Designing a minibinder against a NUDIX hydrolase

The target, a NUDIX hydrolase from Pseudonocardiales, or possibly one domain of it: MTYATYAATPYLRRLTADNGWRGELVRDRNGDIDVILAVRVGSTFTDAVVIMAEDQVVALRQYTHGEGLVLPGPVWQRSGRCEDVLAALFDLPAG

The starting binder, 70 residues long: NPSDYTKELFDNFPENNDVVVRLYLEAKQESREKFKKEDPKSAKERKRRKQEFLEEIEEDFPDFLKKKKR

Predicted structure:
């Protein structure tokens, strides 16, 4: 039922440990899921995603190390629907 | 327990906790602004659909979630 239900499914399938992703569920005091977090730390870029709902996803890319720099903020950031944000994130150059 | 959500987040992403915390806070603020004037009935339905979506991810895409617990 999973893969046919959401337009985001093909992109969610790519959030895997084999692809370098590590995730965490954050729950509220009622035990409901508040957000799902995913982080991929590469040698050059670190990518992070916060999934709050099908239509409330935020992602960013920044340099993994601001070696000798004050962190200038993300090189890329987007919010919107899960499939749109993840598609754009996965279209970024490899880091 | 609820007061420890941010602490648990930091403990699970120690090398990159600044990035994760920043994104989490920005996402929460964006959500608050987007739904600032939402009526209670709409908010209740939105929360129901949210849980449905996030629970599907937990059930069907567990590979990347919490591999440190065995």
């Amino acid at each position: 039922m999973t893969y046919a239900t959401y337009a985001a499914t093909p992109y969610l399938r790519r959030l895997t440990a084999d692809n370098g992703w590590r995730g965490e569920l954050v729950r509220d005091r009622n035990g409901d899921i508040d957000v799902i977090l995913a982080v991929r730390v590469g040698s050059t870029f670190t990518d992070a995603v916060v999934i709050m709902a099908e239509d409330q996803v935020v992602a960013l890319r920044q340099y993994t190390h601001g070696e000798g720099l004050v962190l200038p903020g993300p090189v890329w950031q987007r919010s919107g629907r899960c499939e749109d944000v993840l598609a754009a994130l996965f279209d970024l150059p490899a880091g | 327990n609820p007061s420890d959500y941010t602490k648990e987040l930091f403990d699970n992403f120690p090398e990159n906790n600044d990035v994760v915390v920043r994104l989490y806070l920005e996402a929460k603020q964006e959500s608050r602004e987007k739904f600032k004037k939402e009526d209670p009935k709409s908010a209740k339905e939105r929360k129901r659909r949210k849980q449905e979506f996030l629970e599907e991810i937990e059930e069907d895409f567990p590979d990347f979630l919490k591999k440190k617990k065995r």

The site consists mostly of the target's strands, flanked by loops and helices. It mixes hydrophobic residues, such as Ile36, Val50 and Met52, with polar ones, such as Glu24, Asp34 and Gln56. The binder meets it with three helices and their adjoining loops.

All structures and outcomes here are computed, and none is measured in a laboratory. Each candidate is compared with the incumbent, the best design so far, and its mutation is kept only if it improves the prediction.

1. In a word, the prediction for K34R is neutral. Lys34, on binder helix 2, only grazes target Asp55, whereas arginine forms a salt bridge with it and a hydrogen bond to its backbone. A backbone hydrogen bond between binder Lys66 and target Gly23 disappears, perhaps offsetting the gain. The starting design remains the incumbent.

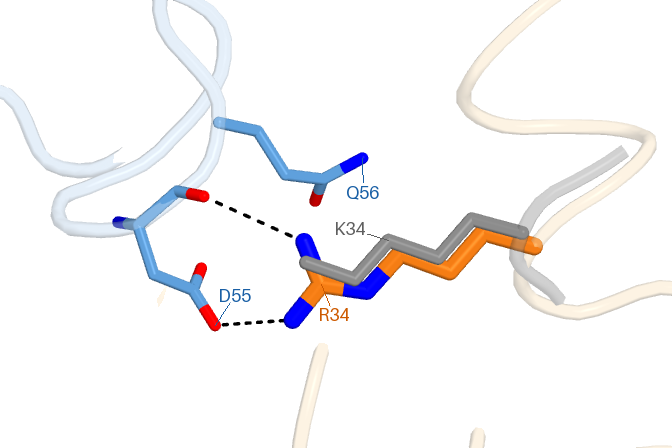
K34R beside target Asp55 and Gln56, with the old side chain in gray, the new one in orange and target residues in blue. Dashes in these pictures mark polar contacts in a single prediction; the text counts only contacts that most of the models share.

2. The modelled interface with P2S is likely as good as the incumbent's. Neither proline nor serine makes a lasting target contact from this spot at the start of binder helix 1, which probably explains the tie.

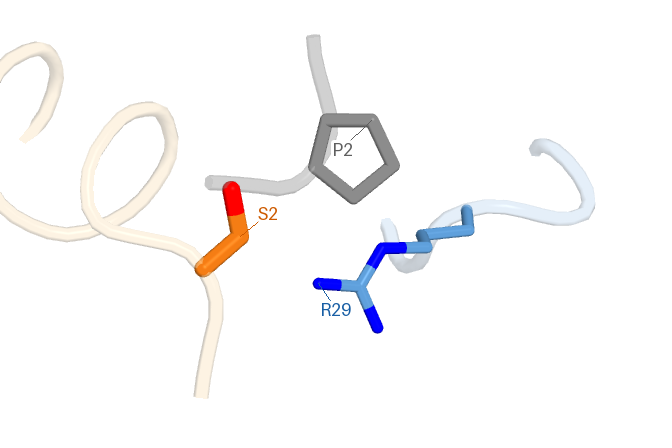
P2S near target Arg29, with the old binder superimposed on the new pose.

3. Our read on D60E is that it probably makes no real difference to predicted affinity. Asp60, on binder helix 3, brushes target Thr2 and Tyr3. Glutamate keeps the charge and, despite its extra length, only brushes Tyr3. Binder Asp63 and Lys66 lose contacts with target Thr16 and Gly23, respectively, at no evident cost.

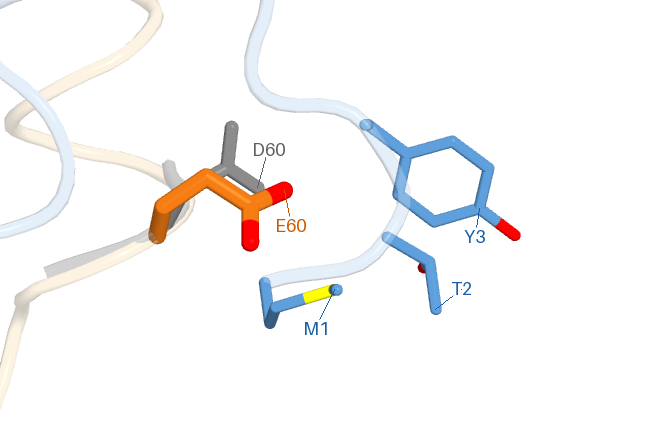
D60E with target Met1, Thr2 and Tyr3.

4. Relative to the incumbent, F35S weakens the predicted association. The ring of Phe35, on binder helix 2, rests against target Gln56, while the small serine holds no steady contact. Other contacts shift both ways: binder Arg46 gains a salt bridge to target Asp55, and binder Ala27 leaves target Val58. Lost packing is a plausible cause, and Phe35 stays.

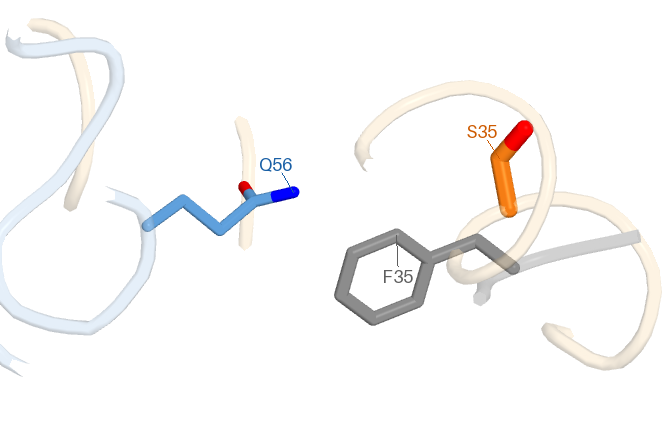
F35S with target Gln56.

5. With N12L, binding is expected to be comparable. Asn12, in a binder loop, lies against target Glu24 and hydrogen-bonds to it. Leucine cannot make that bond, but it keeps the packing and a backbone hydrogen bond to target Arg22. The bond to Glu24 therefore seems dispensable.

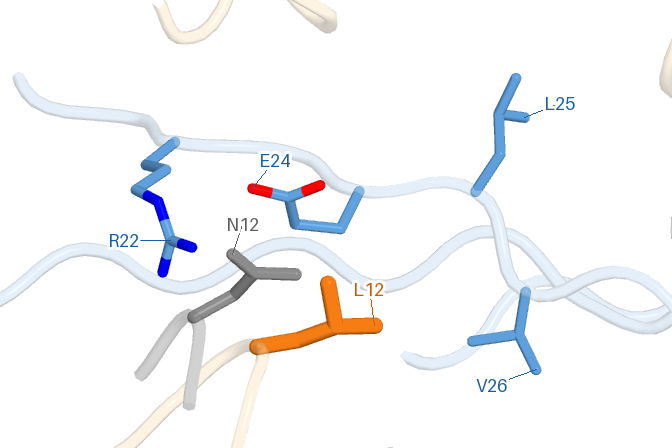
N12L with target Arg22, Glu24, Leu25 and Val26.

6. Against the incumbent, E26N likely ties on predicted binding. Glu26, on binder helix 2, hydrogen-bonds to target Gln77, and the shorter asparagine loses that contact. Polar groups can also bond with water, which may be why this interaction counts for little.

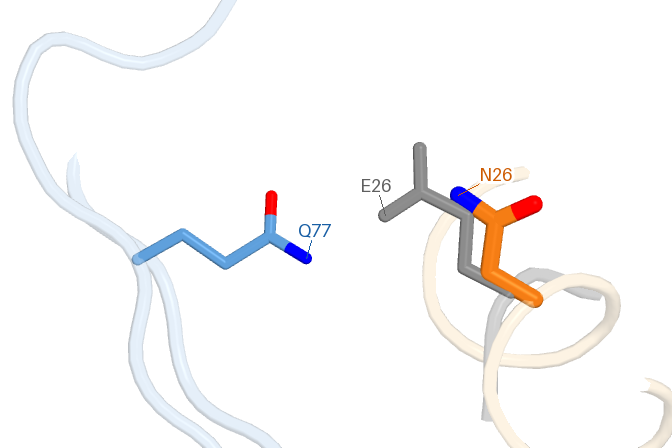
E26N with target Gln77.

7. Summed up in a word, the computed effect of P2I is neutral. Isoleucine, like proline and serine, finds no stable partner on the target. Binder position 2 appears indifferent to whether its side chain is polar or hydrophobic.

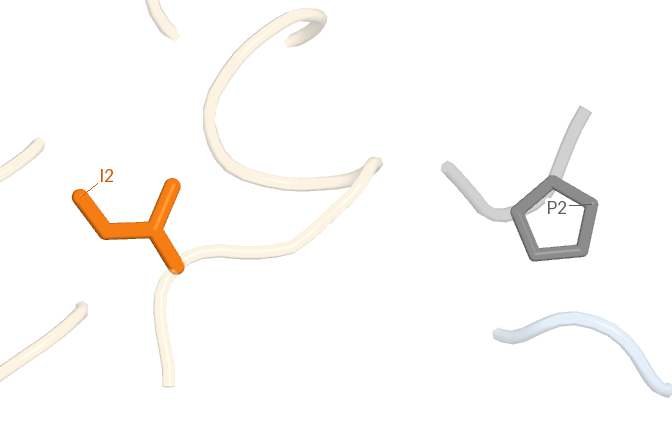
P2I with the old binder superimposed on the new pose and no target residue near enough to draw.

8. For V19I, the modelled interface is likely on a par with the incumbent's. Val19, on binder helix 2, touches target Gln62. Isoleucine, one carbon larger, also reaches target Thr46, Ala48 and Leu60. The contacts do not explain why this added packing brings no benefit.

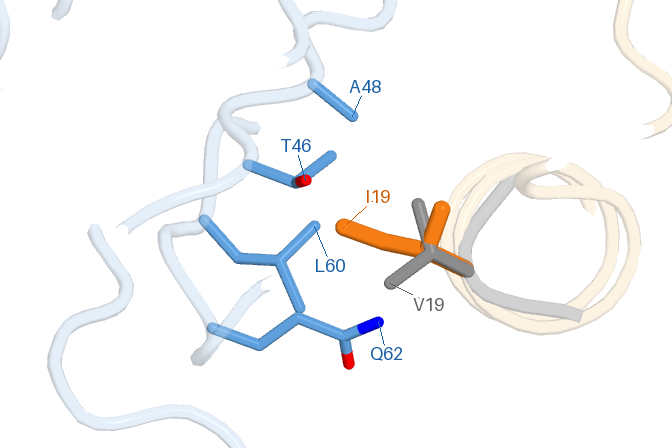
V19I with target Thr46, Ala48, Leu60 and Gln62.

9. F53E reads as a probable loss in predicted affinity. Phe53, on binder helix 3, nestles among target Tyr6, Ala53, Glu54 and Cys82. Glutamate trades that packing for a hydrogen bond to the backbone of target Glu54, and binder Glu56 comes away from target Tyr6. A charged group probably suits this largely nonpolar patch poorly, and Phe53 is retained.

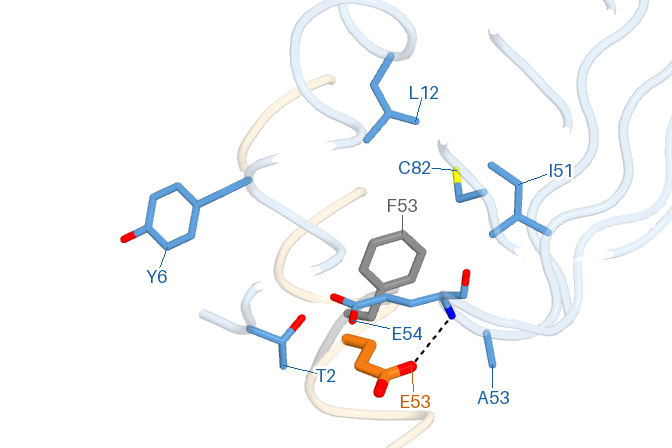
F53E with target residues including Tyr6, Ala53, Glu54 and Cys82.

10. Compared with the incumbent, K34H leaves the predicted association about the same. Histidine gives up even the light touch that lysine has on target Asp55. Since arginine's salt bridge also yields a tie, contact from binder position 34 seems to matter little.

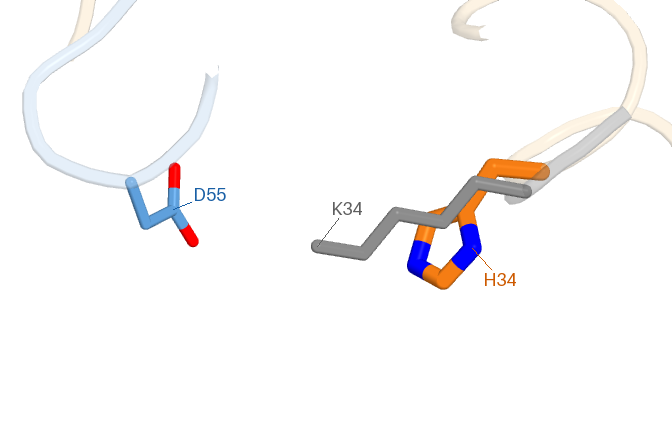
K34H with target Asp55.

11. If N12Q is made, modelled binding is likely to be similar. Glutamine still lies against target Glu24 but lacks asparagine's hydrogen bonds to target Arg22 and Glu24. Together with the leucine result, this suggests that neither bond is essential.

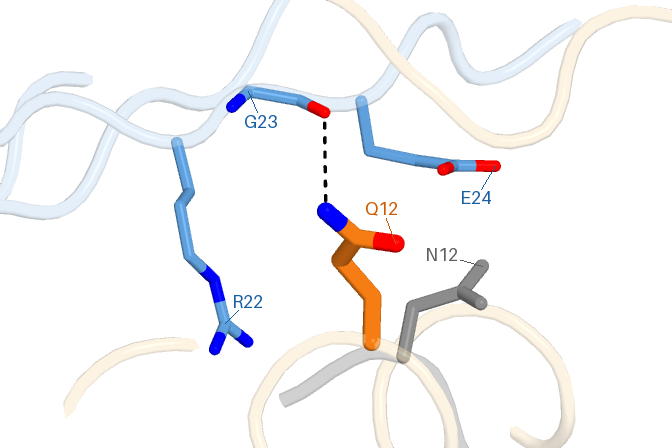
N12Q with target Arg22, Gly23 and Glu24.

12. F64W is predicted to draw with the incumbent on binding. Phe64, in the binder's tail, sits among target Leu15, Thr16, Trp21, Gly23, Ile36 and Ala38, and shares a backbone hydrogen bond with Gly23. Tryptophan bonds to the backbone of target Leu15 instead, and exchanges contacts with Trp21 and Ile36 for target Ala17 and Arg22. The gains and losses may roughly cancel.

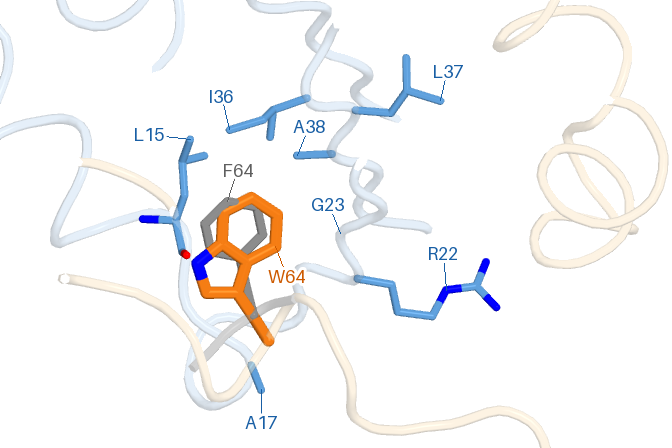
F64W with target residues including Leu15, Ala17, Arg22, Gly23 and Ile36.

13. The one-word prediction for V19M is better. Where valine meets only target Gln62, methionine also lies along target Thr46, Asp47, Ala48 and Leu60. Isoleucine reaches all of these except Asp47 and merely ties, so the advantage may lie in how a long, flexible, unbranched chain fits the surface. A repulsive pairing of binder Glu8 with target Glu24 also disappears, but it does so in tied and losing candidates too. The V19M design becomes the incumbent.

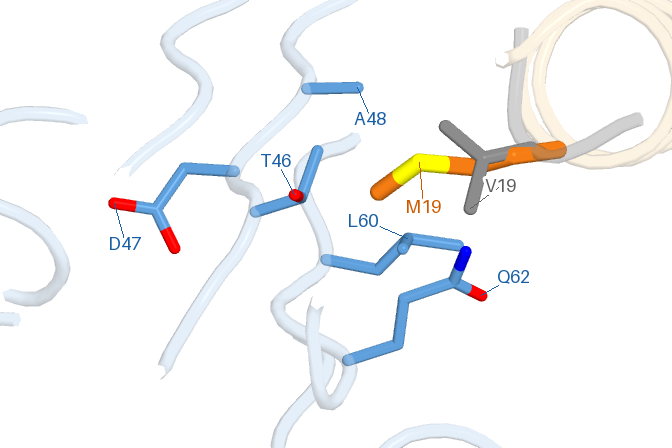
V19M with target Thr46, Asp47, Ala48, Leu60 and Gln62.

14. The modelled interface with K50L is likely far worse than that of the new incumbent. Lys50, on binder helix 3, hydrogen-bonds to the backbone of target Asp34 and leans on that residue and target Met52. Leucine instead contacts target Ile33, Val35, Ile36, Ile51 and Met52, and the binder shifts its pose. Binder Phe13 loses target Gly23 and Leu37, while binder Met19 loses target Asp47. Lysine's polar tip may hold the binder in register in a way that hydrophobic contact cannot replace. Lys50 stays.

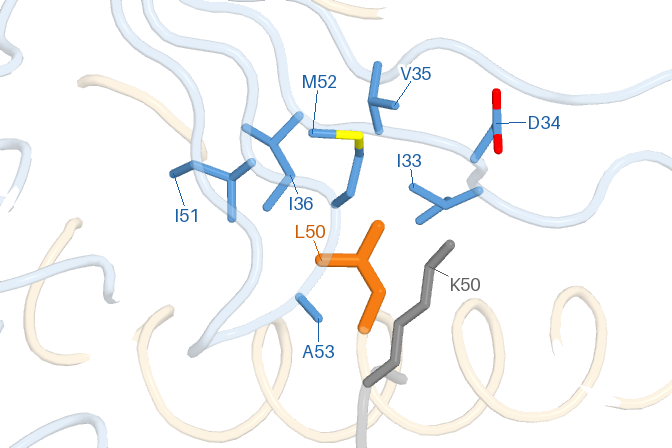
K50L with target residues including Ile33, Asp34, Val35, Ile36 and Met52.

15. Our read on K68Y is probably no real change in computed affinity. Lys68, in the binder's tail, has no persistent target contact in this comparison, and tyrosine only skims target Arg22. The ring apparently finds too little surface to help, and binder Phe13 loses its contact with target Leu37.

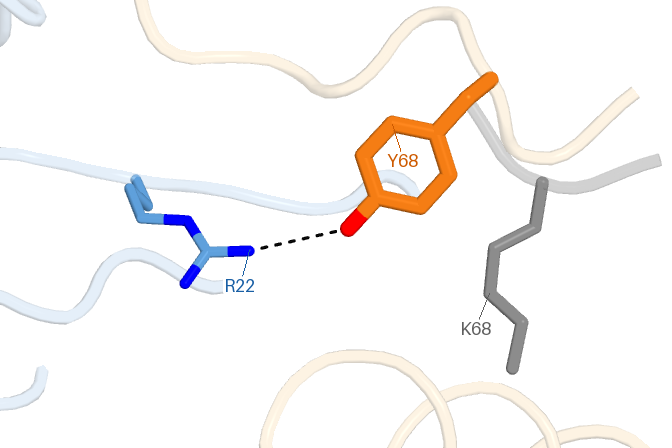
K68Y near target Arg22, with the old binder superimposed on the new pose.

16. Relative to the incumbent, L65I does not appreciably alter the predicted association. Binder Leu65 rests on target Gly23 and Glu24, whereas isoleucine makes only glancing contact with target Gly23 and Leu25. Close packing at this tail position seems to contribute little.

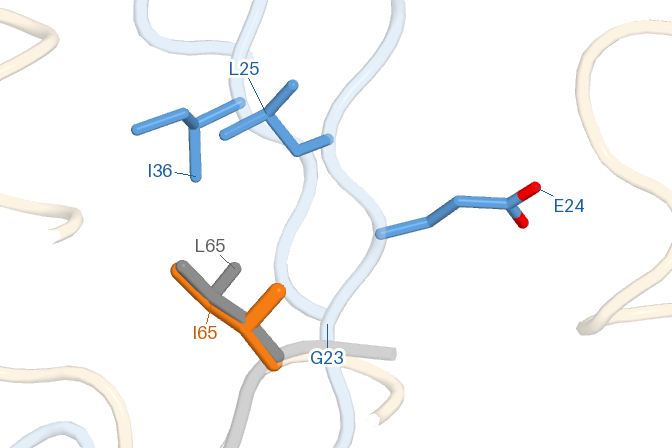
L65I with target Gly23, Glu24, Leu25 and Ile36.

17. With N16Q, binding is expected to be better. Asn16, in the loop before binder helix 2, just reaches target Val39, Val41 and Thr46. Glutamine settles against Val41. Its extra methylene probably supplies the reach for that packing while preserving the polar amide. The mutation is kept alongside V19M.

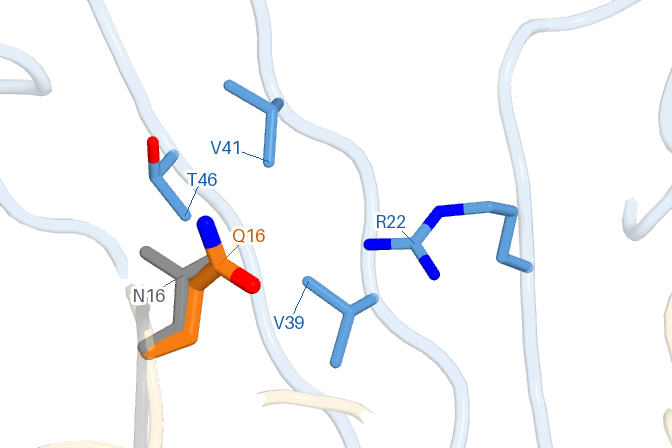
N16Q with target Arg22, Val39, Val41 and Thr46.

The best design overall is V19M/N16Q. It is predicted to bind far better than the starting design, and its interface is modelled with confidence.

Its sequence: NPSDYTKELFDNFPEQNDMVVRLYLEAKQESREKFKKEDPKSAKERKRRKQEFLEEIEEDFPDFLKKKKR

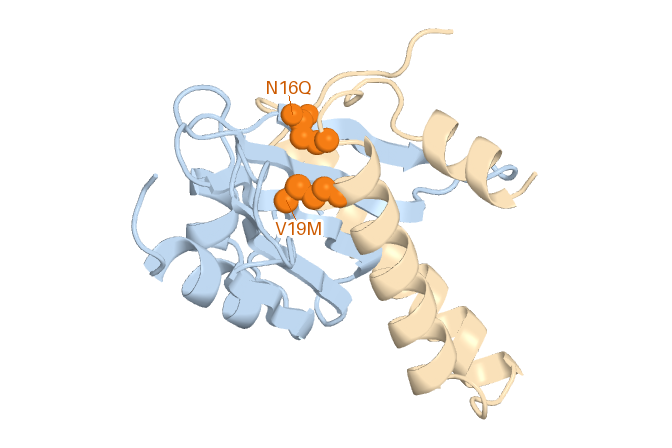
The whole final complex, with the target in pale blue, the binder in pale orange and the side chains of V19M/N16Q as orange spheres.

What does this target want from a binder? The predictions favor broad hydrophobic packing held in place by selected polar contacts. At binder position 19 they favor methionine over the branched valine or isoleucine, lying across target Thr46 to Ala48, Leu60 and Gln62. At position 16 they favor glutamine, long enough to rest on target Val41. They also favor keeping the binder's Phe35 against target Gln56, its Phe53 in the patch around target Tyr6 and Cys82, and its Lys50 bonded to the backbone of target Asp34.

Binder Phe13, Leu23, Leu54, Ile57 and Phe61 supply much of the remaining modelled packing, though no mutation tests them, and position 64 accepts either phenylalanine or tryptophan. The substitutions tried at binder positions 2, 12, 26, 34, 60, 65 and 68 make little difference. The predictions argue against shrinking Phe35 to serine, putting an acid in place of Phe53 and, most strongly, exchanging Lys50 for leucine.